# Mutations at an antibody Fv interface with a Streptomycetaceae cupin

The surface covered by the antibody Fv comprised strands and loops near the target's N-terminus and one face of a helix near its C-terminus. The target was a Cupin 2 conserved barrel domain-containing protein from Streptomycetaceae. All structures were predicted, and every binding outcome was inferred from them rather than measured.

Target sequence: MPKVSKQSATNVQEFGPVTDRREEMNGYTVEFVSFGADADLDGPLQSLPDGKCQCPHWGYVIAGRMRFVFADHEEVYEAGDAFYQPPGHRPYVDGGTELLQFSPTDALARTEQAIIDWMGRQQDGTP

Starting design: VH: QVQLQESGPGLVKPSQTLSLTCSFSGFSSEDDSSTAGWIRQPSGKGLEWLAYILWDGDELYNPSLKSRLTISKDTSKNQVSLKITSVTAADTAVYFCARKSEDGKEYWGQGTLVTVSS VL: DIQMTQSTSSLSASVGDRVTITCRASQRITFGLAWYQQKPGKAVKLLIYYAKILSSGVPSRFSGSGSGTDYTLTISSLQQEDFATYFCQQYKSNQRTFGQGTKLEIK

The two are predicted to dock like this:
Amino acid sequence: MPKVSKQSATNVQEFGPVTDRREEMNGYTVEFVSFGADADLDGPLQSLPDGKCQCPHWGYVIAGRMRFVFADHEEVYEAGDAFYQPPGHRPYVDGGTELLQFSPTDALARTEQAIIDWMGRQQDGTP
Amino acid sequence: QVQLQESGPGLVKPSQTLSLTCSFSGFSSEDDSSTAGWIRQPSGKGLEWLAYILWDGDELYNPSLKSRLTISKDTSKNQVSLKITSVTAADTAVYFCARKSEDGKEYWGQGTLVTVSS
Amino acid sequence: DIQMTQSTSSLSASVGDRVTITCRASQRITFGLAWYQQKPGKAVKLLIYYAKILSSGVPSRFSGSGSGTDYTLTISSLQQEDFATYFCQQYKSNQRTFGQGTKLEIK
């Protein structure tokens, strides 16, 4: 039976102080995300509708705290919370946070493409 | 000025344990938590990634070598070390250390040659 | 395991040329691809990460492109200091496999 743990994940990516340990499982990407410092996606998400991520997430906060801004409210998630985050959210995550999340792979890839494109623009001067 | 310096034995006999140390200088104290690790290059061949130790202390190993590798970090000395057990002639290579910084740059040392010879 | 193939082991070019170096993955990789430059007697230098993002301090004449299994490094106007060996690396998997390298030589 397929399973993944923080230690067994074969795809490990680093985004500054953020480490993403992931595996693709039957159309979903399962991620263990560790935040070494406070993080947000305000810059990277600018090109998306209302500056928000359109990828739904199901998950669990293993440690720490994060705040998400939605169209008409905010929600705070802390260690021990299981969550569903519908499309249209913007994250503010405290350093020290550890989370597990499940996202449709194709929807996640669109958000990740926006992040990568934004990172490329920060290297201004590239043709 | 950022500097990485590999230190190793030069020559190791087969079946012994190869120990390598990399010393860092010129990084800010906030970079003390940055990912660091080891890559090797056999003579006339391509690069082979060996191991990283991540900012949170987790160890990541090349799966084909994992049973023989141990990476460790000594933050107080600004060092990262690698051990490779049960070496053979196939472990003869130039060994590089590398470290990431907070700005997304990746710095490599000049490498140290290790020869495994009976 | 993901293998990385650089089909050209050696390539000759003149200063001012546009140079393209290719790299093929044995299976799809998403965005975990890097390009490195190695010169004799010098530290290896990261050029490109996430297939297309220029590492800080790398000249803008370098660019990366590609998706899926096919990736390229382009040098838009070759300079004398660009003669080196270039490696791609995938880091979608913990093998973090490098290509065999492409040596770029002065013509």

Numbering is sequential along each chain, and antibody residues are marked heavy or light. At the start, heavy T35 and K100 engaged target E14, while heavy D56 and D58 formed salt bridges with target R21. Light CDR-L3 ran alongside target T10 to Q13, and light F31 and Y50 reached both target F15 in the strand and I116 in the helix. This design served as the current lead until a better one replaced it.

## 1. Heavy D56→N / heavy D58→E / light N94→A

These mutations were predicted to impair binding severely. The CDR-H2 aspartates had paired with target R21, and light N94 had hydrogen-bonded to the backbone of target A9 and T10. Removing a charge, lengthening an acid and deleting an amide could each have contributed, but no reliable complex emerged to distinguish them.

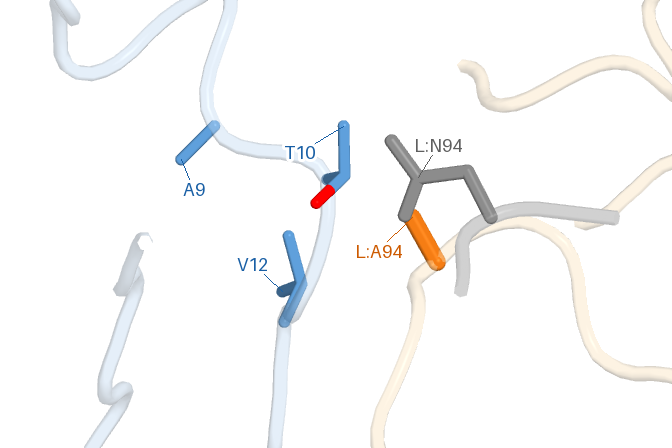
Light N94→A is shown with the old side chain in gray, the new one in orange, and target A9, T10 and V12 in blue. Only one of the repeated predictions is pictured each time, with dashes for its possible hydrogen bonds; a bond that most other predictions lack is treated as absent in the text.

## 2. Light G32→N

With this CDR-L1 mutation, the modelled interface was about as good as before. The glycine had only grazed target Q13, whereas asparagine hydrogen-bonded to it. Neighbouring light F31 lost its packing against target Q13 and F15, which may have cancelled the gain. Glycine was retained.

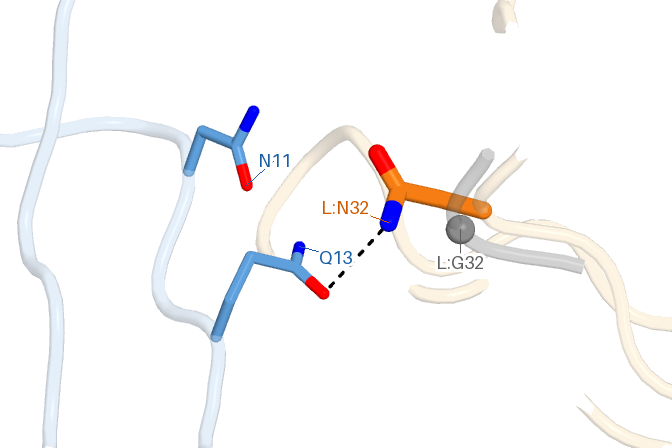
Light G32→N is shown beside target N11 and Q13.

## 3. Heavy W55→V / light F31→K / light K52→R

The modelled interface deteriorated sharply under this combination. Heavy W55 had hydrogen-bonded to target T19 and covered S34 to G36. Light F31 had lain against target Q13, F15, R22, E112 and I116, and light K52 had paired with target D117. The variant could not be placed with confidence, so the loss of aromatic packing remained only a plausible cause.

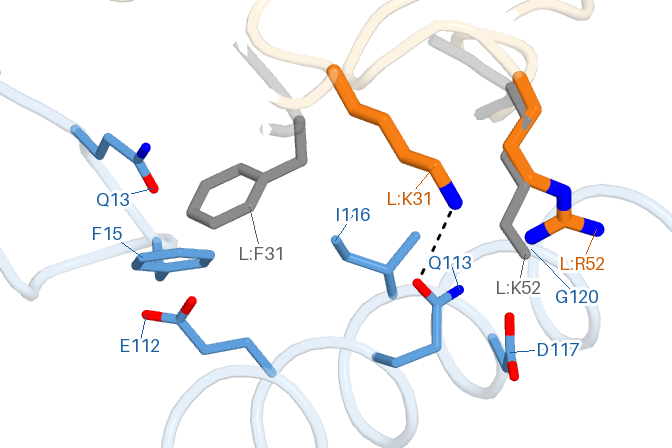
Light F31→K and K52→R appear with target residues including F15, E112, I116 and D117.

## 4. Heavy L60→W / light S55→R / light R96→G

Together, these changes were predicted to impair binding greatly. Heavy L60 had rested on target V12 while light R96 hydrogen-bonded to that residue's backbone, and light S55 had scarcely reached target Q123. No dependable binding geometry was obtained. Tryptophan may have crowded the site, and glycine could not supply arginine's side-chain hydrogen bond.

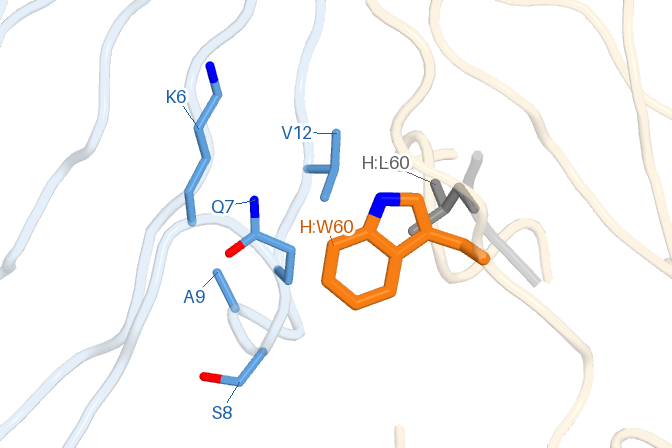
Heavy L60→W is overlaid on the earlier design's pose, near target K6 to A9 and V12.

## 5. Light K92→H

The modelled interface improved greatly with this CDR-L3 mutation, and the design became the current lead. Lysine had made only glancing contact with target T10, N11, Q13 and E24. Histidine engaged target N11 through both backbone and side-chain hydrogen bonds. Its shorter, more rigid side chain probably suited this polar site, outweighing the loss of light Y49 packing against target M119 and of the light N94 bond to target A9.

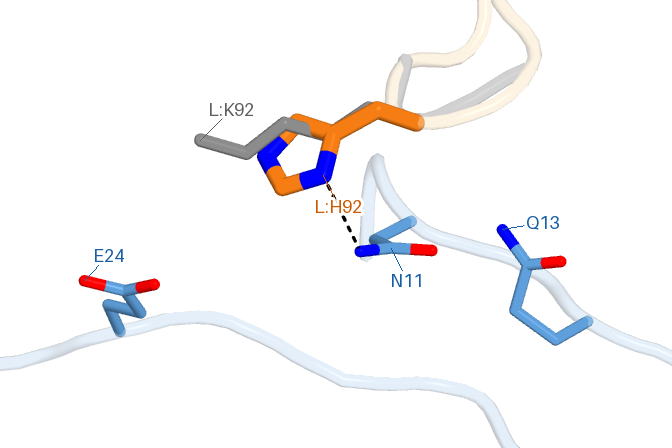
Light K92→H is shown with target N11, Q13 and E24.

## 6. Light T30→S / light Y49→F / light Y50→I

A large deterioration of the modelled interface followed these mutations. Light T30 and Y49 had been marginal in the current lead, but light Y50 had hydrogen-bonded to the target E14 backbone and packed against target F15, I116 and M119. Isoleucine lacks both ring and hydroxyl, making that change the likeliest cause, although it was not isolated and no trustworthy complex was predicted.

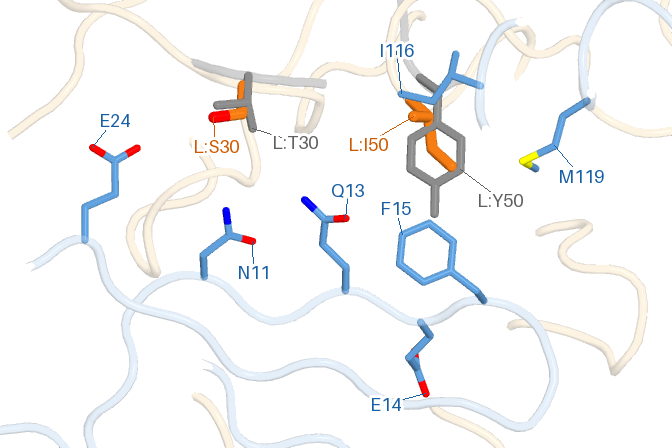
Light Y50→I and T30→S appear with target residues including N11, E14, F15, I116 and M119.

## 7. Light N94→K

Lysine at this CDR-L3 position was predicted to impair binding severely. It kept the backbone pairing with target T10, added hydrogen bonds to the target Q7 and A9 backbones, and shifted its packing from target T10 to V12. Meanwhile, packing was lost between heavy L60 and target V12, heavy T35 and target E14, and light F31 and target R22. The longer side chain may have gained its contacts at the expense of more useful ones.

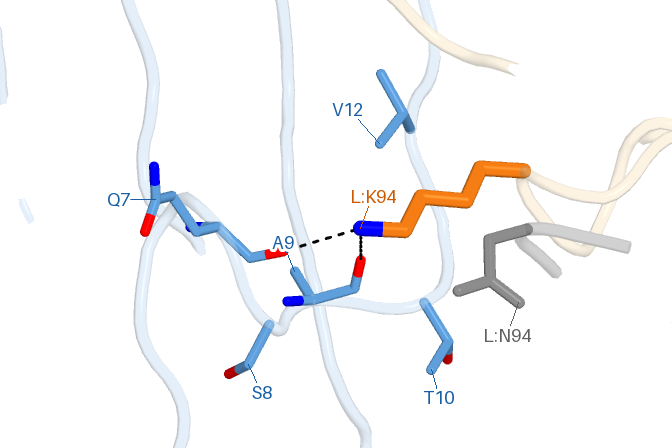
Light N94→K is shown alongside target Q7 to T10 and V12.

## 8. Heavy K100→Y / light K52→H / light L54→Y

In this design the modelled interface deteriorated drastically. Heavy K100 and light K52 had formed salt bridges with target E14 and D117, respectively, while light L54 had only brushed target Q123. The new contacts could not be reliably modelled. Largely neutral rings would leave those target acids without their charged partners, a reasonable but untested explanation.

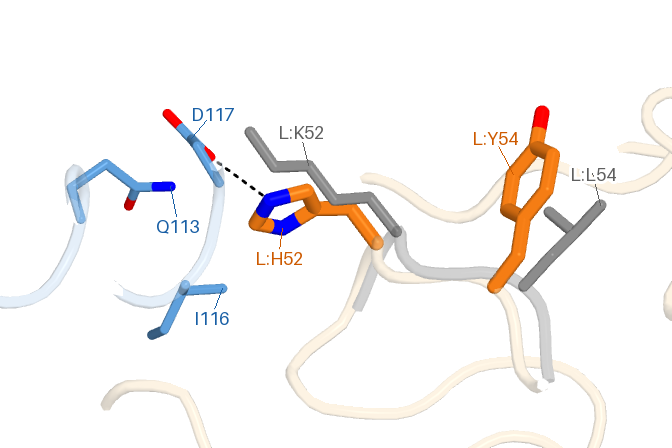
Light K52→H and L54→Y appear with target Q113, I116 and D117.

## 9. Heavy W55→F

Predicted binding was essentially unchanged by this CDR-H2 mutation. Tryptophan's hydrogen bond to target T19 and contact with G36 gave way to a backbone hydrogen bond with target E14 and packing against P17. Heavy L54 and light N94 gained contacts with target E14 and A9, respectively, while a salt bridge in the current lead between light R28 and target E24 disappeared. The exchanges apparently balanced, and tryptophan stayed.

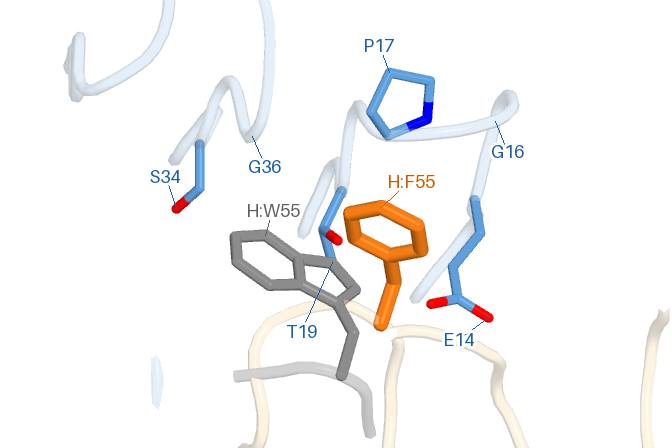
Heavy W55→F is shown among target E14, G16, P17, T19, S34 and G36.

## 10. Light I53→M

This CDR-L2 mutation was predicted to impair binding. Methionine preserved the helix contacts with target M119, G120 and Q123 but lost that with I116. Light R28 also lost its salt bridge to target E24, and light F31 its packing against target R22. A flexible, unbranched side chain may have seated less firmly on the helix than a β-branched one.

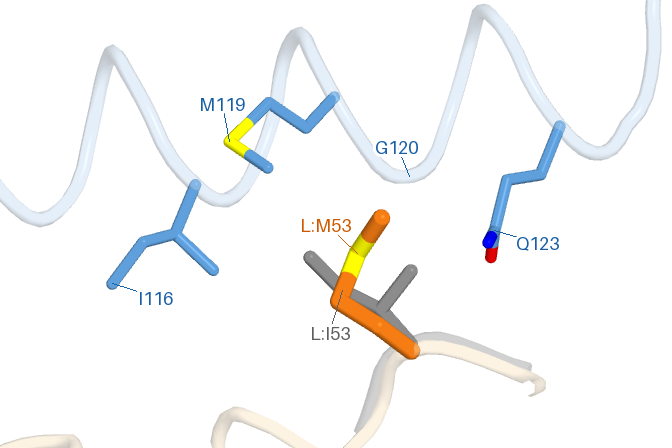
Light I53→M appears with target I116, M119, G120 and Q123.

## 11. Heavy E102→F

The modelled interface neither improved nor deteriorated appreciably with this CDR-H3 mutation. Glutamate had made no consistent contact, whereas phenylalanine lay against the target loop at G16 and P17. Heavy W55 gained packing against target F35, and light F31 lost it against target R22. The added nonpolar contact seemed insufficient alone, and design 5 remained the current lead.

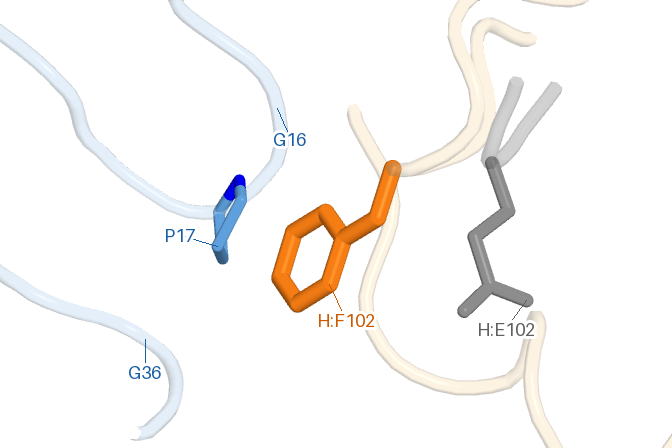
Heavy E102→F is shown with target G16, P17 and G36.

## 12. Light R28→W

Placing tryptophan at this CDR-L1 position caused the modelled interface to deteriorate. Arginine had formed a salt bridge with target E24, but the indole found no stable partner, and heavy T35 lost its packing against target E14. This acidic edge apparently suited a positive charge better than a bulky ring.

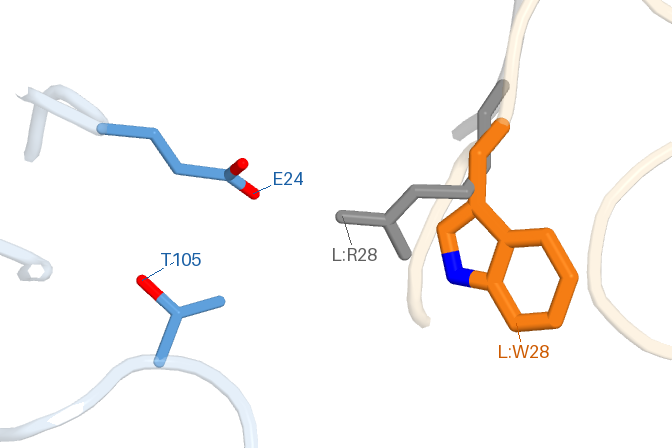
Light R28→W appears with target E24 and T105.

## 13. Heavy D58→A

Shortening this CDR-H2 residue to alanine was predicted to impair binding. The salt bridge with target R21 dwindled to a marginal contact, and light F31 no longer packed against target R22. A methyl group offers arginine neither charge nor a hydrogen-bond acceptor, which probably accounted for the decline.

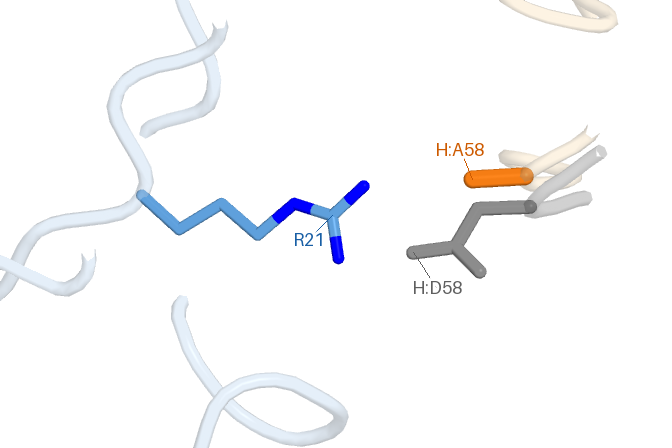
Heavy D58→A is shown with target R21.

## 14. Heavy D58→Q

Glutamine at the same position left predicted binding about level with the current lead. A hydrogen bond to target R21 replaced the salt bridge, and other contacts held. Compared with alanine, this suggested that a polar partner was sufficient even without a charge, at least with heavy D56 still present. Aspartate was kept.

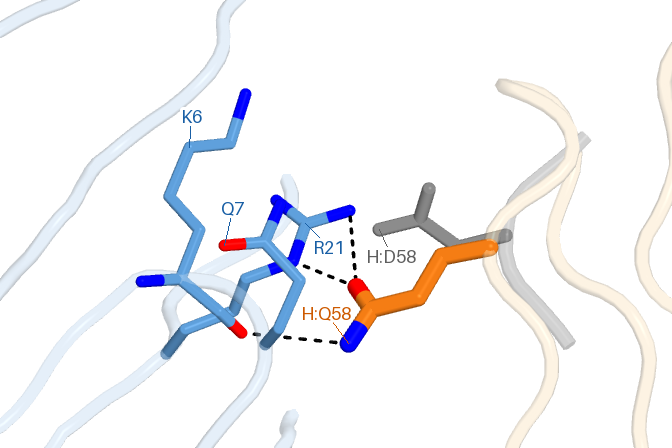
Heavy D58→Q appears with target K6, Q7 and R21.

## 15. Light G32→N

When this mutation was repeated on the current lead, now carrying light H92, the modelled interface deteriorated sharply. Asparagine only skimmed target N11 and Q13, without the hydrogen bond seen in design 2. Light F31 gained target Q113 but lost Q13, F15 and R22, and light N94 regained its bond to target A9. Asparagine thus disturbed the neighbouring ring in both backgrounds, this time apparently without adequate compensation.

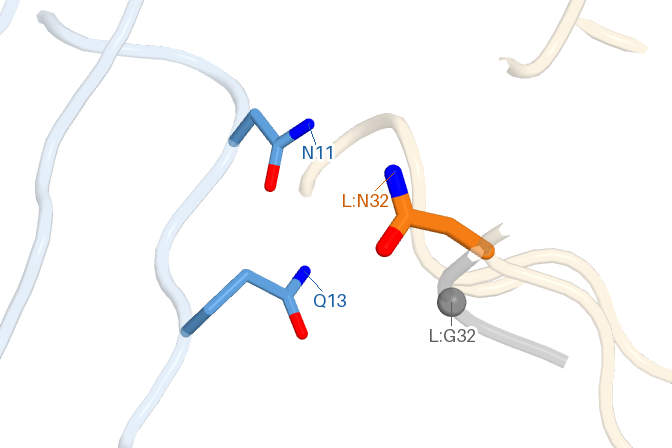
Light G32→N is shown near target N11 and Q13.

## 16. Heavy E102→F / heavy G104→F / light I53→V

This combination was predicted to improve binding and became the current lead. Neither CDR-H3 position had consistently touched the target in the previous lead. Heavy F102 now covered target G16, P17 and G36, and heavy F104 spanned target F15, G16 and M119. Light V53 kept target M119 and G120 but gave up I116 and Q123. Heavy W55 regained target S34 and F35, and light Y49 regained target M119.

Broader nonpolar coverage between loop and helix plausibly explained the gain. Heavy E102→F alone had been neutral, and the other mutations were not isolated, so none could be credited individually.

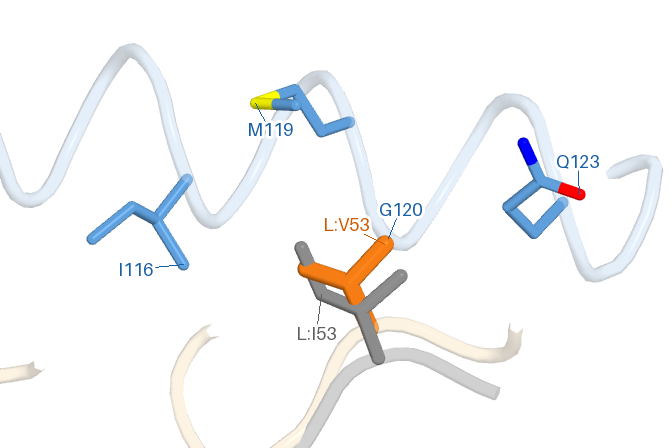
Light I53→V appears with target I116, M119, G120 and Q123.

## 17. Light N94→K

On the new lead, this mutation made little difference to predicted binding and was not adopted. Lysine again reached target V12 and the Q7 and A9 backbones, now keeping all of asparagine's contacts with target T10. Heavy F102 gained target A37 and light H92 a backbone bond with target Q13, while light F31 and Y91 lost packing against target F15 and Q13, respectively. Heavy T35 and L60 kept their contacts, perhaps explaining why the penalty of design 7 did not recur.

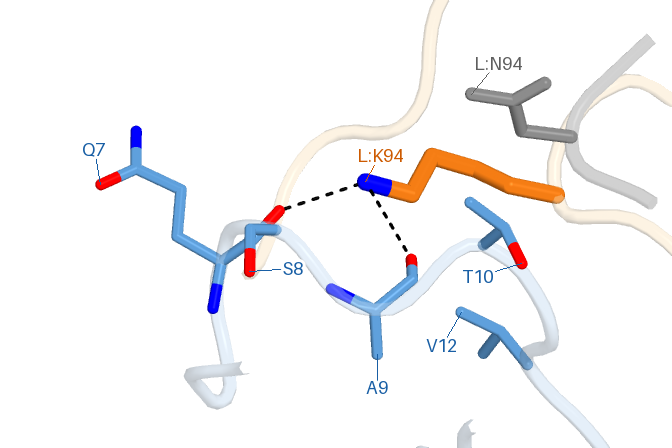
Light N94→K is shown with target Q7, S8, A9, T10 and V12.

## Final design and target preferences

Design 16 was the best overall, carrying heavy E102→F / heavy G104→F / light I53→V / light K92→H. Its interface was modelled with confidence and was greatly improved over the start.

Final design: VH: QVQLQESGPGLVKPSQTLSLTCSFSGFSSEDDSSTAGWIRQPSGKGLEWLAYILWDGDELYNPSLKSRLTISKDTSKNQVSLKITSVTAADTAVYFCARKSFDFKEYWGQGTLVTVSS VL: DIQMTQSTSSLSASVGDRVTITCRASQRITFGLAWYQQKPGKAVKLLIYYAKVLSSGVPSRFSGSGSGTDYTLTISSLQQEDFATYFCQQYHSNQRTFGQGTKLEIK

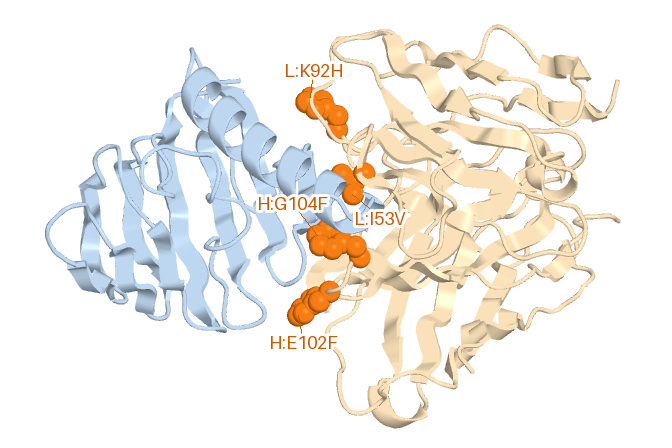
The whole final complex is shown with the target in pale blue, the binder in pale orange, and side chains that differ from the start as orange spheres.

Along the target's strands, the predictions favored well-matched polar partners, most clearly light H92 at target N11. Heavy T35 and K100 served target E14, while light Y91, N94 and R96 hydrogen-bonded along target T10 to Q13. Target R21 paired with heavy D56 and with either aspartate or glutamine at heavy 58.

Over the loops and helix, the predictions favored aromatic cover: light F31 and Y50 around target F15 and I116, tryptophan or phenylalanine at heavy 55, and heavy F102 and F104 in combination with a compact, branched light V53. Light K52 supplied the countercharge for target D117.

The models disfavored alanine at heavy 58, methionine at light 53, tryptophan at light 28, and combinations that stripped established rings or charged contacts. Asparagine at light 32 and lysine at light 94 were neutral at best and strongly detrimental in another background, so new hydrogen bonds were not expected to help where they cost neighbouring residues their packing.